User: The target is the eukaryotic U6 snRNA-associated Sm-like protein LSm6.

Target sequence: MENGASDAKDPSGFLSEIIGAPVTVKLNSGVVYKGELQSVDGYMNIALEQTKEYVNGKLHRTYGDAFVRGNNVMYISADS

Starting minibinder: SKEETLEFLKKLLEKYPNNYTIKAEYPPENAGEGVSEDARVNLYIEFLGVKIPVRAKGITKKDVKELFKKLMQSDDPVKEVKKFLEDVFSR

A model of the two together, with the target as the first chain:
Amino acid sequence: MENGASDAKDPSGFLSEIIGAPVTVKLNSGVVYKGELQSVDGYMNIALEQTKEYVNGKLHRTYGDAFVRGNNVMYISADS
Amino acid sequence: SKEETLEFLKKLLEKYPNNYTIKAEYPPENAGEGVSEDARVNLYIEFLGVKIPVRAKGITKKDVKELFKKLMQSDDPVKEVKKFLEDVFSR
């Protein structure tokens, strides 16, 4: 009986629950992306839609889609 | 040249296999309507803050969506990006 119990304790289960939601992704470089979470994997590779790139707190550029290698990701959070 | 750009990108992917971002810039859309899956997009691969345009003809929103899906399913995403680059530069 592993259904349901694993997603509360599994980081990938949490990330799967917020697919389709607006998120903030901060890179180790300090660059911030805000967009809709299209997909994420266990290595923190992230695909975003309607992605806005912020540098030093200012909107720098807008992209349609972005793929970010997980090794670059400091954190991801839901934008409630 | 296309061959030089392709080989340059492949070398950078091999040098930075865990530190790249891929970004697609969509064309302007009609108000209230989404961008067509067949719309041509500007694609960039970024290494350490340096954006390199993928100057290949005919890259579409659908192509990018399919690439990202493959990247999320692959144990070797660099291989998938290289295959994609070879494909789009050969069109």

All structures and outcomes here are model predictions, untested by experiment.

What is the net effect on binding when the starting template receives I22→Y/L71→A?

Advisor: A large predicted loss, so the template stays. Binder I22, in the first strand, forms a backbone hydrogen bond with target F67 and packs against it, while L71 meets the same residue from the binder's second helix. The candidate cannot be placed reliably on the target. Tyrosine may crowd F67 and alanine may leave a gap beside it, but their effects cannot be separated.

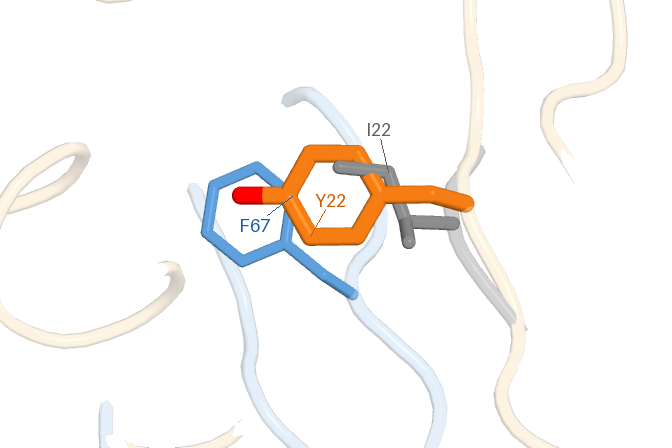
Binder I22→Y beside target F67, with the old side chain gray, the new one orange and the target's residues blue. Throughout, dashed lines are the polar contacts of just the one model drawn; the text counts only contacts that most of the models share.

User: Is N19→G/Y20→M better, worse or the same as the template?

Advisor: Worse, by prediction. In the template's loop, N19 hydrogen-bonds to target N72, while Y20 rests against target F67 and R69 and makes backbone hydrogen bonds with R69 and N72. No dependable bound structure emerges for the candidate. Glycine's flexibility or the missing aromatic ring could unsettle this loop.

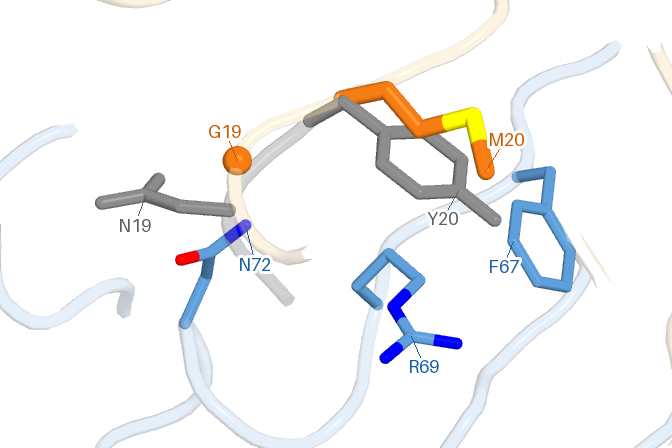
Binder N19→G/Y20→M with target F67, R69 and N72.

User: Does Y20→F/K51→L improve binding over the template?

Advisor: Yes, predicted binding improves, and this becomes the template. Binder F20 keeps the packing against target F67 and R69 and the backbone bond with R69, though the bond to N72 goes. In the binder's third strand, K51 hydrogen-bonds to target Y63 but sits near the positive R61; leucine only grazes both. Relief of that repulsion may help, although neither mutation is tried alone.

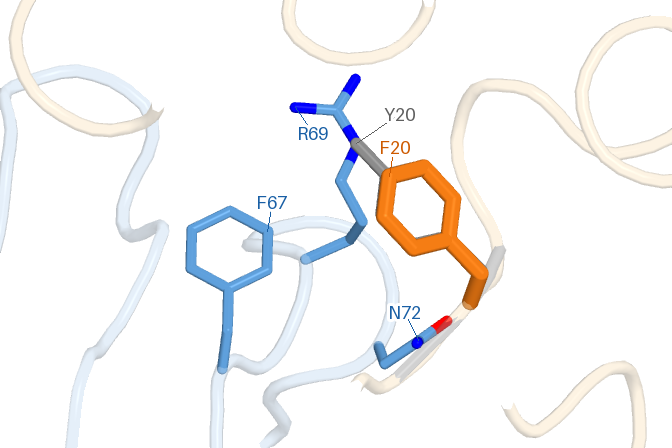
Binder Y20→F with target F67, R69 and N72.

User: What does F68→I/Q73→A do to binding overall?

Advisor: It gives a computed net gain, and both mutations carry forward. In the binder's second helix, F68 lies against target D65, A66 and F67. Isoleucine keeps these and reaches target A47, while binder M72 picks up target V40. Binder position 73 has no lasting contact before or after. The smaller, branched side chain may fit more snugly, but alanine could also contribute by favoring the helix.

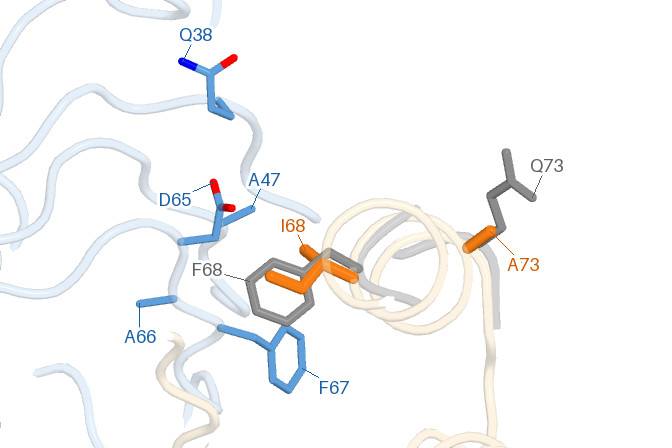
Binder F68→I/Q73→A with target Q38, A47, D65, A66 and F67.

User: How does F20→L compare with the template?

Advisor: It is predicted to bind worse. Leucine retains contact with target F67 and the backbone bond with R69, but no longer packs against R69. Binder P17 and N18 also lose their hydrogen bonds to that arginine, and binder T21 loses contact with target V68. A flat ring probably helps hold the arginine where the loop can reach it.

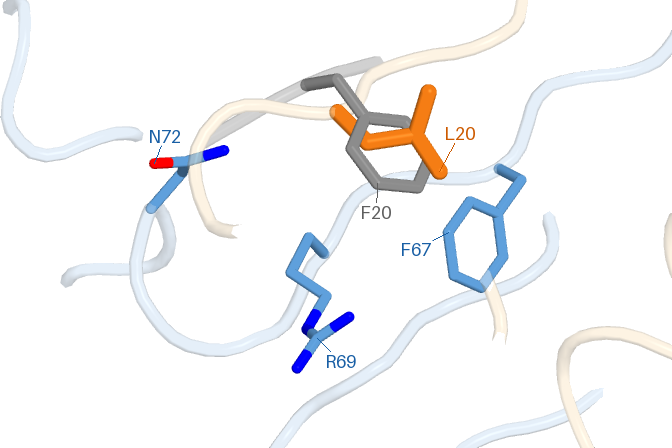
Binder F20→L with target F67, R69 and N72.

User: Is binding improved with N18→E/I22→K?

Advisor: No, modelled binding declines sharply, with no trustworthy placement on the target. In the template, N18 hydrogen-bonds to target R69 and touches N71, and I22 pairs with target F67. Glutamate might seem to suit an arginine, whereas lysine brings charge to a hydrophobic contact. That makes lysine the likelier culprit, though only by inference.

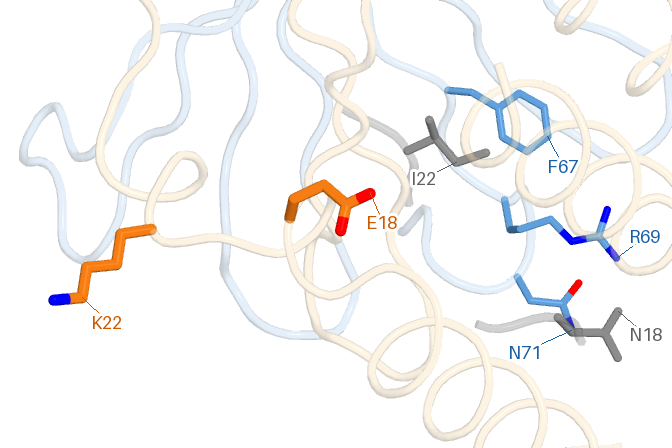
Binder N18→E/I22→K, overlaid on the template's pose, with target F67, R69 and N71.

User: What is the net effect of N19→Y/I68→Y?

Advisor: A large loss in expected binding. Binder N19 supplies a hydrogen bond to target N72, and binder I68 fits against target A47, D65, A66 and F67. The candidate's contacts are too uncertain to describe. Phenylalanine is tolerated at binder position 68, so a ring alone is an unlikely explanation; the added hydroxyl or the bulkier loop residue may be responsible.

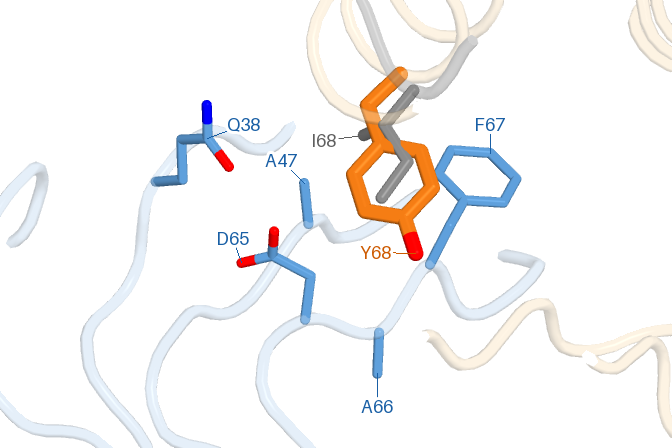
Binder I68→Y with target Q38, A47, D65, A66 and F67.

User: Is F20→Y/M72→L better, worse or the same?

Advisor: Worse in the predictions. From the second helix, binder M72 spreads across target S39, V40, D41, N45, I46, A47 and F67. Leucine loses S39, I46 and A47, and binder I68 lets go of target D65. Binder Y20 keeps the ring's packing and regains a backbone bond to target N72, but lacks the one with R69. Methionine's flexible reach plausibly suits this patch, though the tyrosine may share the cost.

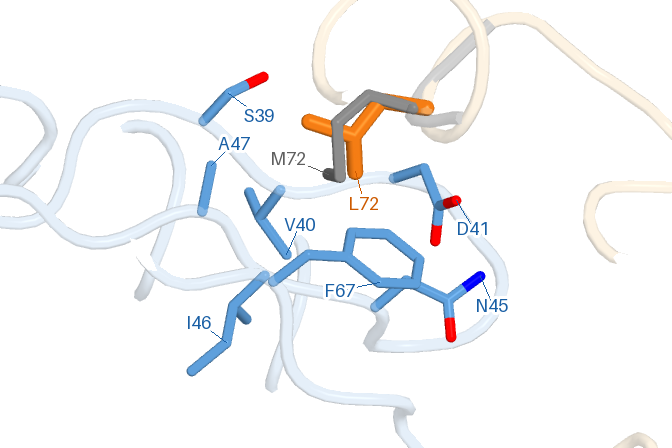
Binder M72→L with target S39, V40, D41, N45, I46, A47 and F67.

User: Does K23→L/E33→S bind better than the template?

Advisor: No, predicted binding is about on a par, and the template stays. In the first strand, binder K23 lies against target Y33 and Y63, hydrogen-bonds to Y33 and forms a salt bridge with E53. Leucine keeps only the packing, but binder E46 also ceases to sit near the like-charged target E53, which may offset the loss. Binder loop position 33 makes no persistent contact either way.

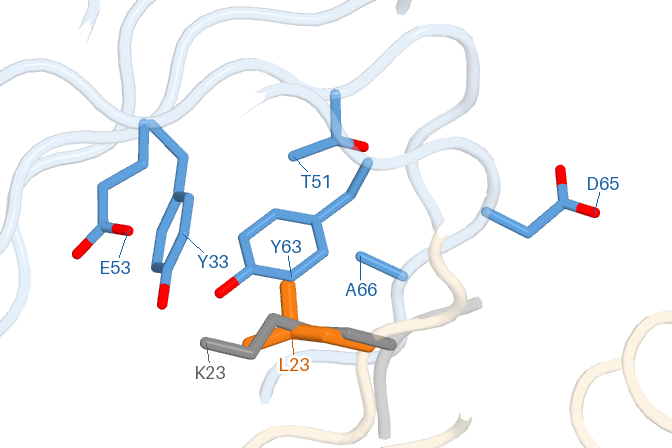
Binder K23→L with target Y33, T51, E53, Y63, D65 and A66.

User: What is the net result of K23→H/A24→I?

Advisor: A large computed loss in binding, leaving no reliable complex. Histidine is unlikely to reproduce binder K23's salt bridge with target E53. Binder A24 makes backbone hydrogen bonds with target G64 and D65, and a bulky isoleucine might obstruct that close approach. Either mutation could account for the result.

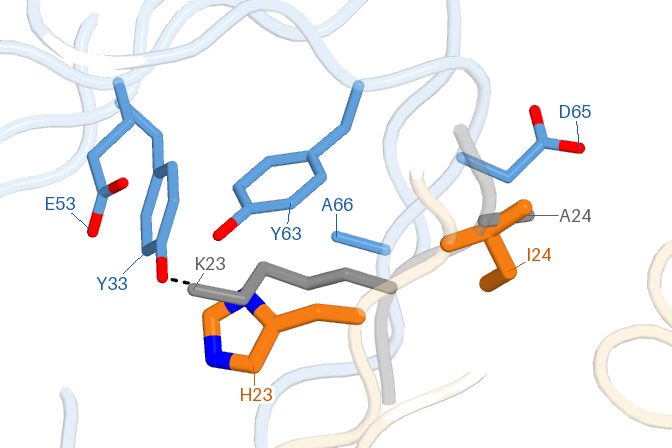
Binder K23→H/A24→I with target Y33, E53, Y63, D65 and A66.

User: Is E33→K better, worse or the same for binding?

Advisor: About the same, as modelled, so it is not kept. Glutamate in this binder loop has no stable partner. Lysine touches target Q50, while binder Y44 loses its packing against target Y63. Together with the serine candidate, this suggests that the position matters little.

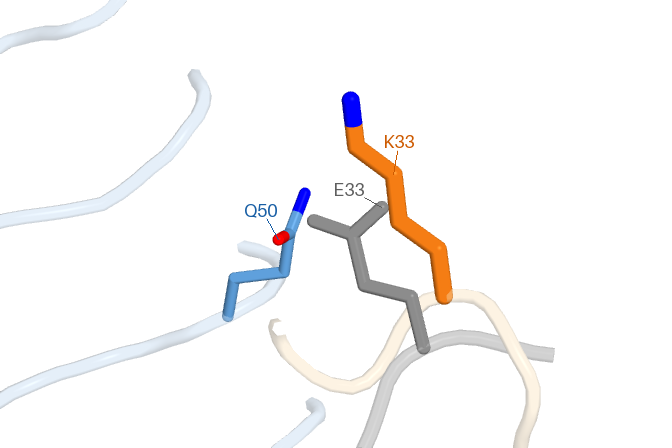
Binder E33→K with target Q50.

User: Does K23→N improve on the template?

Advisor: No, predicted binding declines. Asparagine still hydrogen-bonds to target Y33 and touches Y63, but gives up the packing on Y33 and the salt bridge with E53. New contacts from binder T21 and E46 to target Y33, and from binder L51 to target R61, do not make up for it. Since the leucine candidate holds level without the salt bridge, nonpolar contact with the tyrosines may matter more.

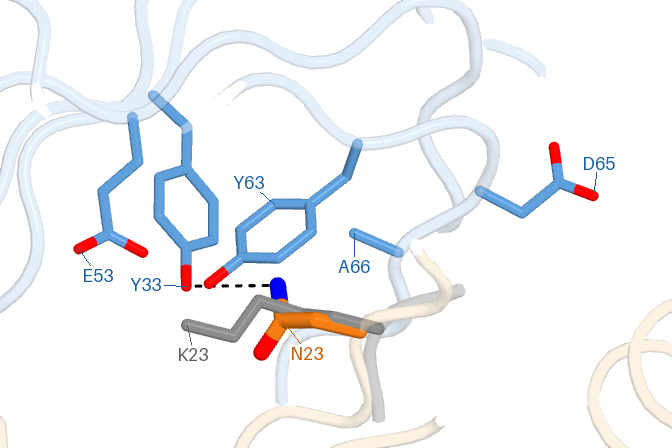
Binder K23→N with target Y33, E53, Y63, D65 and A66.

User: What is the net effect of T21→L/K23→S?

Advisor: A large predicted loss. In the first strand, binder T21 touches target V68, and leucine adds target Y33 and N72. Binder S23 contacts target Y63 and A66 but loses lysine's hold on Y33 and E53, while binder L51 gains target R61. Shortening residue 23 may be costly, as with asparagine, but leucine could also fit poorly despite its added contacts.

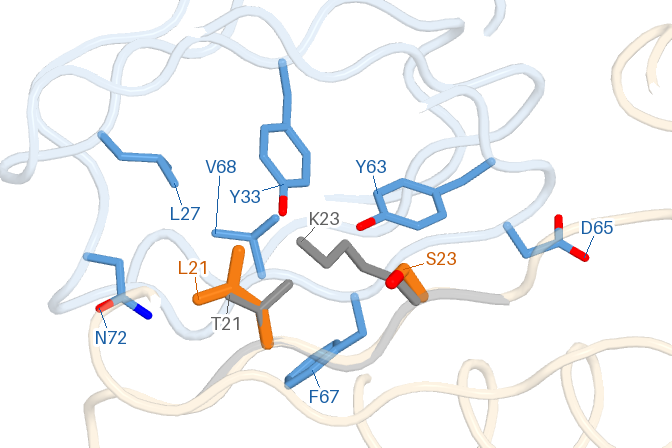
Binder T21→L/K23→S with target L27, Y33, Y63, D65, F67, V68 and N72.

User: Is K23→Y/M72→D better, worse or the same as the template?

Advisor: Far worse in computed binding, and no credible bound arrangement emerges. Tyrosine cannot replace binder K23's salt bridge with target E53. Aspartate puts a short, negative side chain where binder M72 covers the target's hydrophobic V40, I46 and F67, close to the acidic D41. Burying that charge near another is probably costly, though the tyrosine may contribute too.

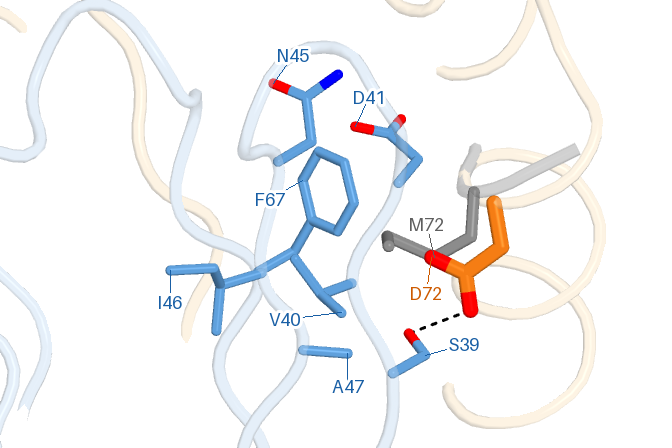
Binder M72→D with target S39, V40, D41, N45, I46, A47 and F67.

User: Does T21→I improve binding over the template?

Advisor: Yes, predicted binding improves greatly, and this becomes the template. Isoleucine keeps the contact with target V68 and extends to N72. Binder N19 gains a backbone hydrogen bond to target N72, although binder M72 loses target I46. Isoleucine shares threonine's strand-favoring branch near the backbone but is wholly nonpolar, which probably suits this surface. Leucine lacks that branching pattern.

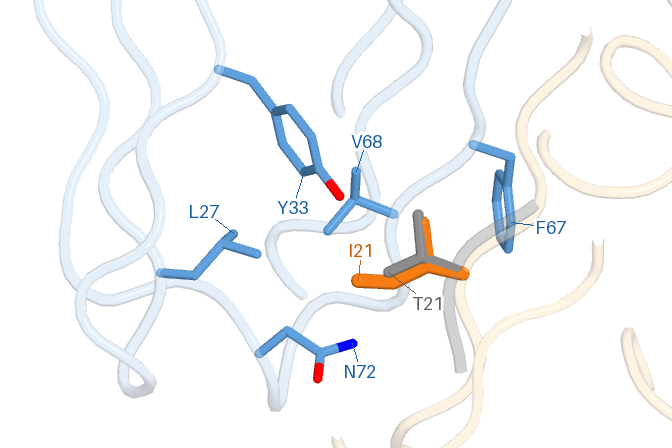
Binder T21→I with target L27, Y33, F67, V68 and N72.

User: What is the net effect on binding of K23→F/Y26→D?

Advisor: A modelled net loss, so the template stays. Binder F23 lies against target Y33, Y63 and A66, but gives up lysine's hydrogen bond and salt bridge. In the loop after the first strand, binder Y26 rests on target G64 and D65 and hydrogen-bonds to D65. Aspartate loses these contacts and sets its negative charge beside D65. A new salt bridge from binder K61 to target D65 does not compensate. Repulsion is a plausible cause, but phenylalanine's share is unknown.

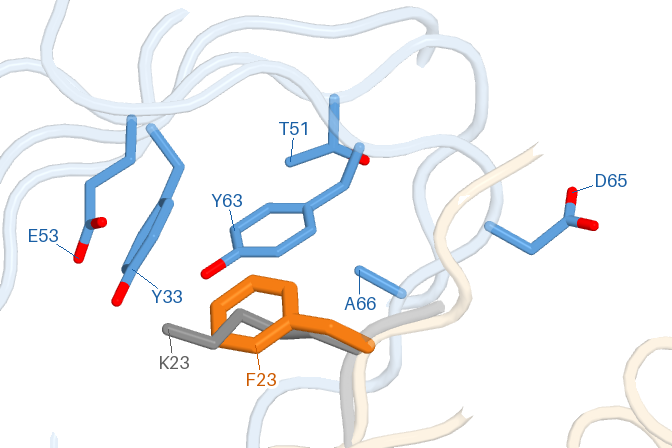
Binder K23→F with target Y33, T51, E53, Y63, D65 and A66.

User: Which design is best overall?

Advisor: The one carrying Y20→F/T21→I/K51→L/F68→I/Q73→A. It is predicted to bind far better than the starting minibinder, and its interface is modelled with confidence.

Final sequence: SKEETLEFLKKLLEKYPNNFIIKAEYPPENAGEGVSEDARVNLYIEFLGVLIPVRAKGITKKDVKELIKKLMASDDPVKEVKKFLEDVFSR

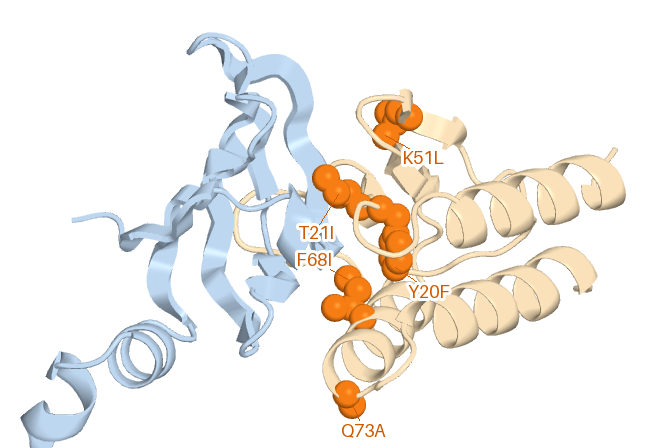
The whole final complex, with the target pale blue, the binder pale orange and the side chains that differ from the start as orange spheres.

User: What does this target want from a binder?

Advisor: The predictions favor backbone pairing between binder residues 20, 22 and 24 and the target stretch from G64 to R69, backed by nonpolar packing around target F67. Along that binder segment, they prefer an aromatic ring at 20 against target R69, and isoleucine at 21 against target V68 and N72. Position 23 appears to need enough hydrocarbon to lie against target Y33 and Y63, as lysine or leucine provides. In the binder's second helix, the favored combination is a compact isoleucine at 68, leucine at 71 and a long, flexible methionine at 72. The best design also retains N18, N19, I22, the small A24 and Y26, and has no positive charge at 51 beside target R61.

The predictions disfavor leucine at binder position 20 and the short, polar asparagine at 23. With less certainty, because the mutations come in pairs, they also argue against extra bulk at 22 or 24, tyrosine at 68, charge at 22 or 72, and an acidic residue at 26 next to target D65.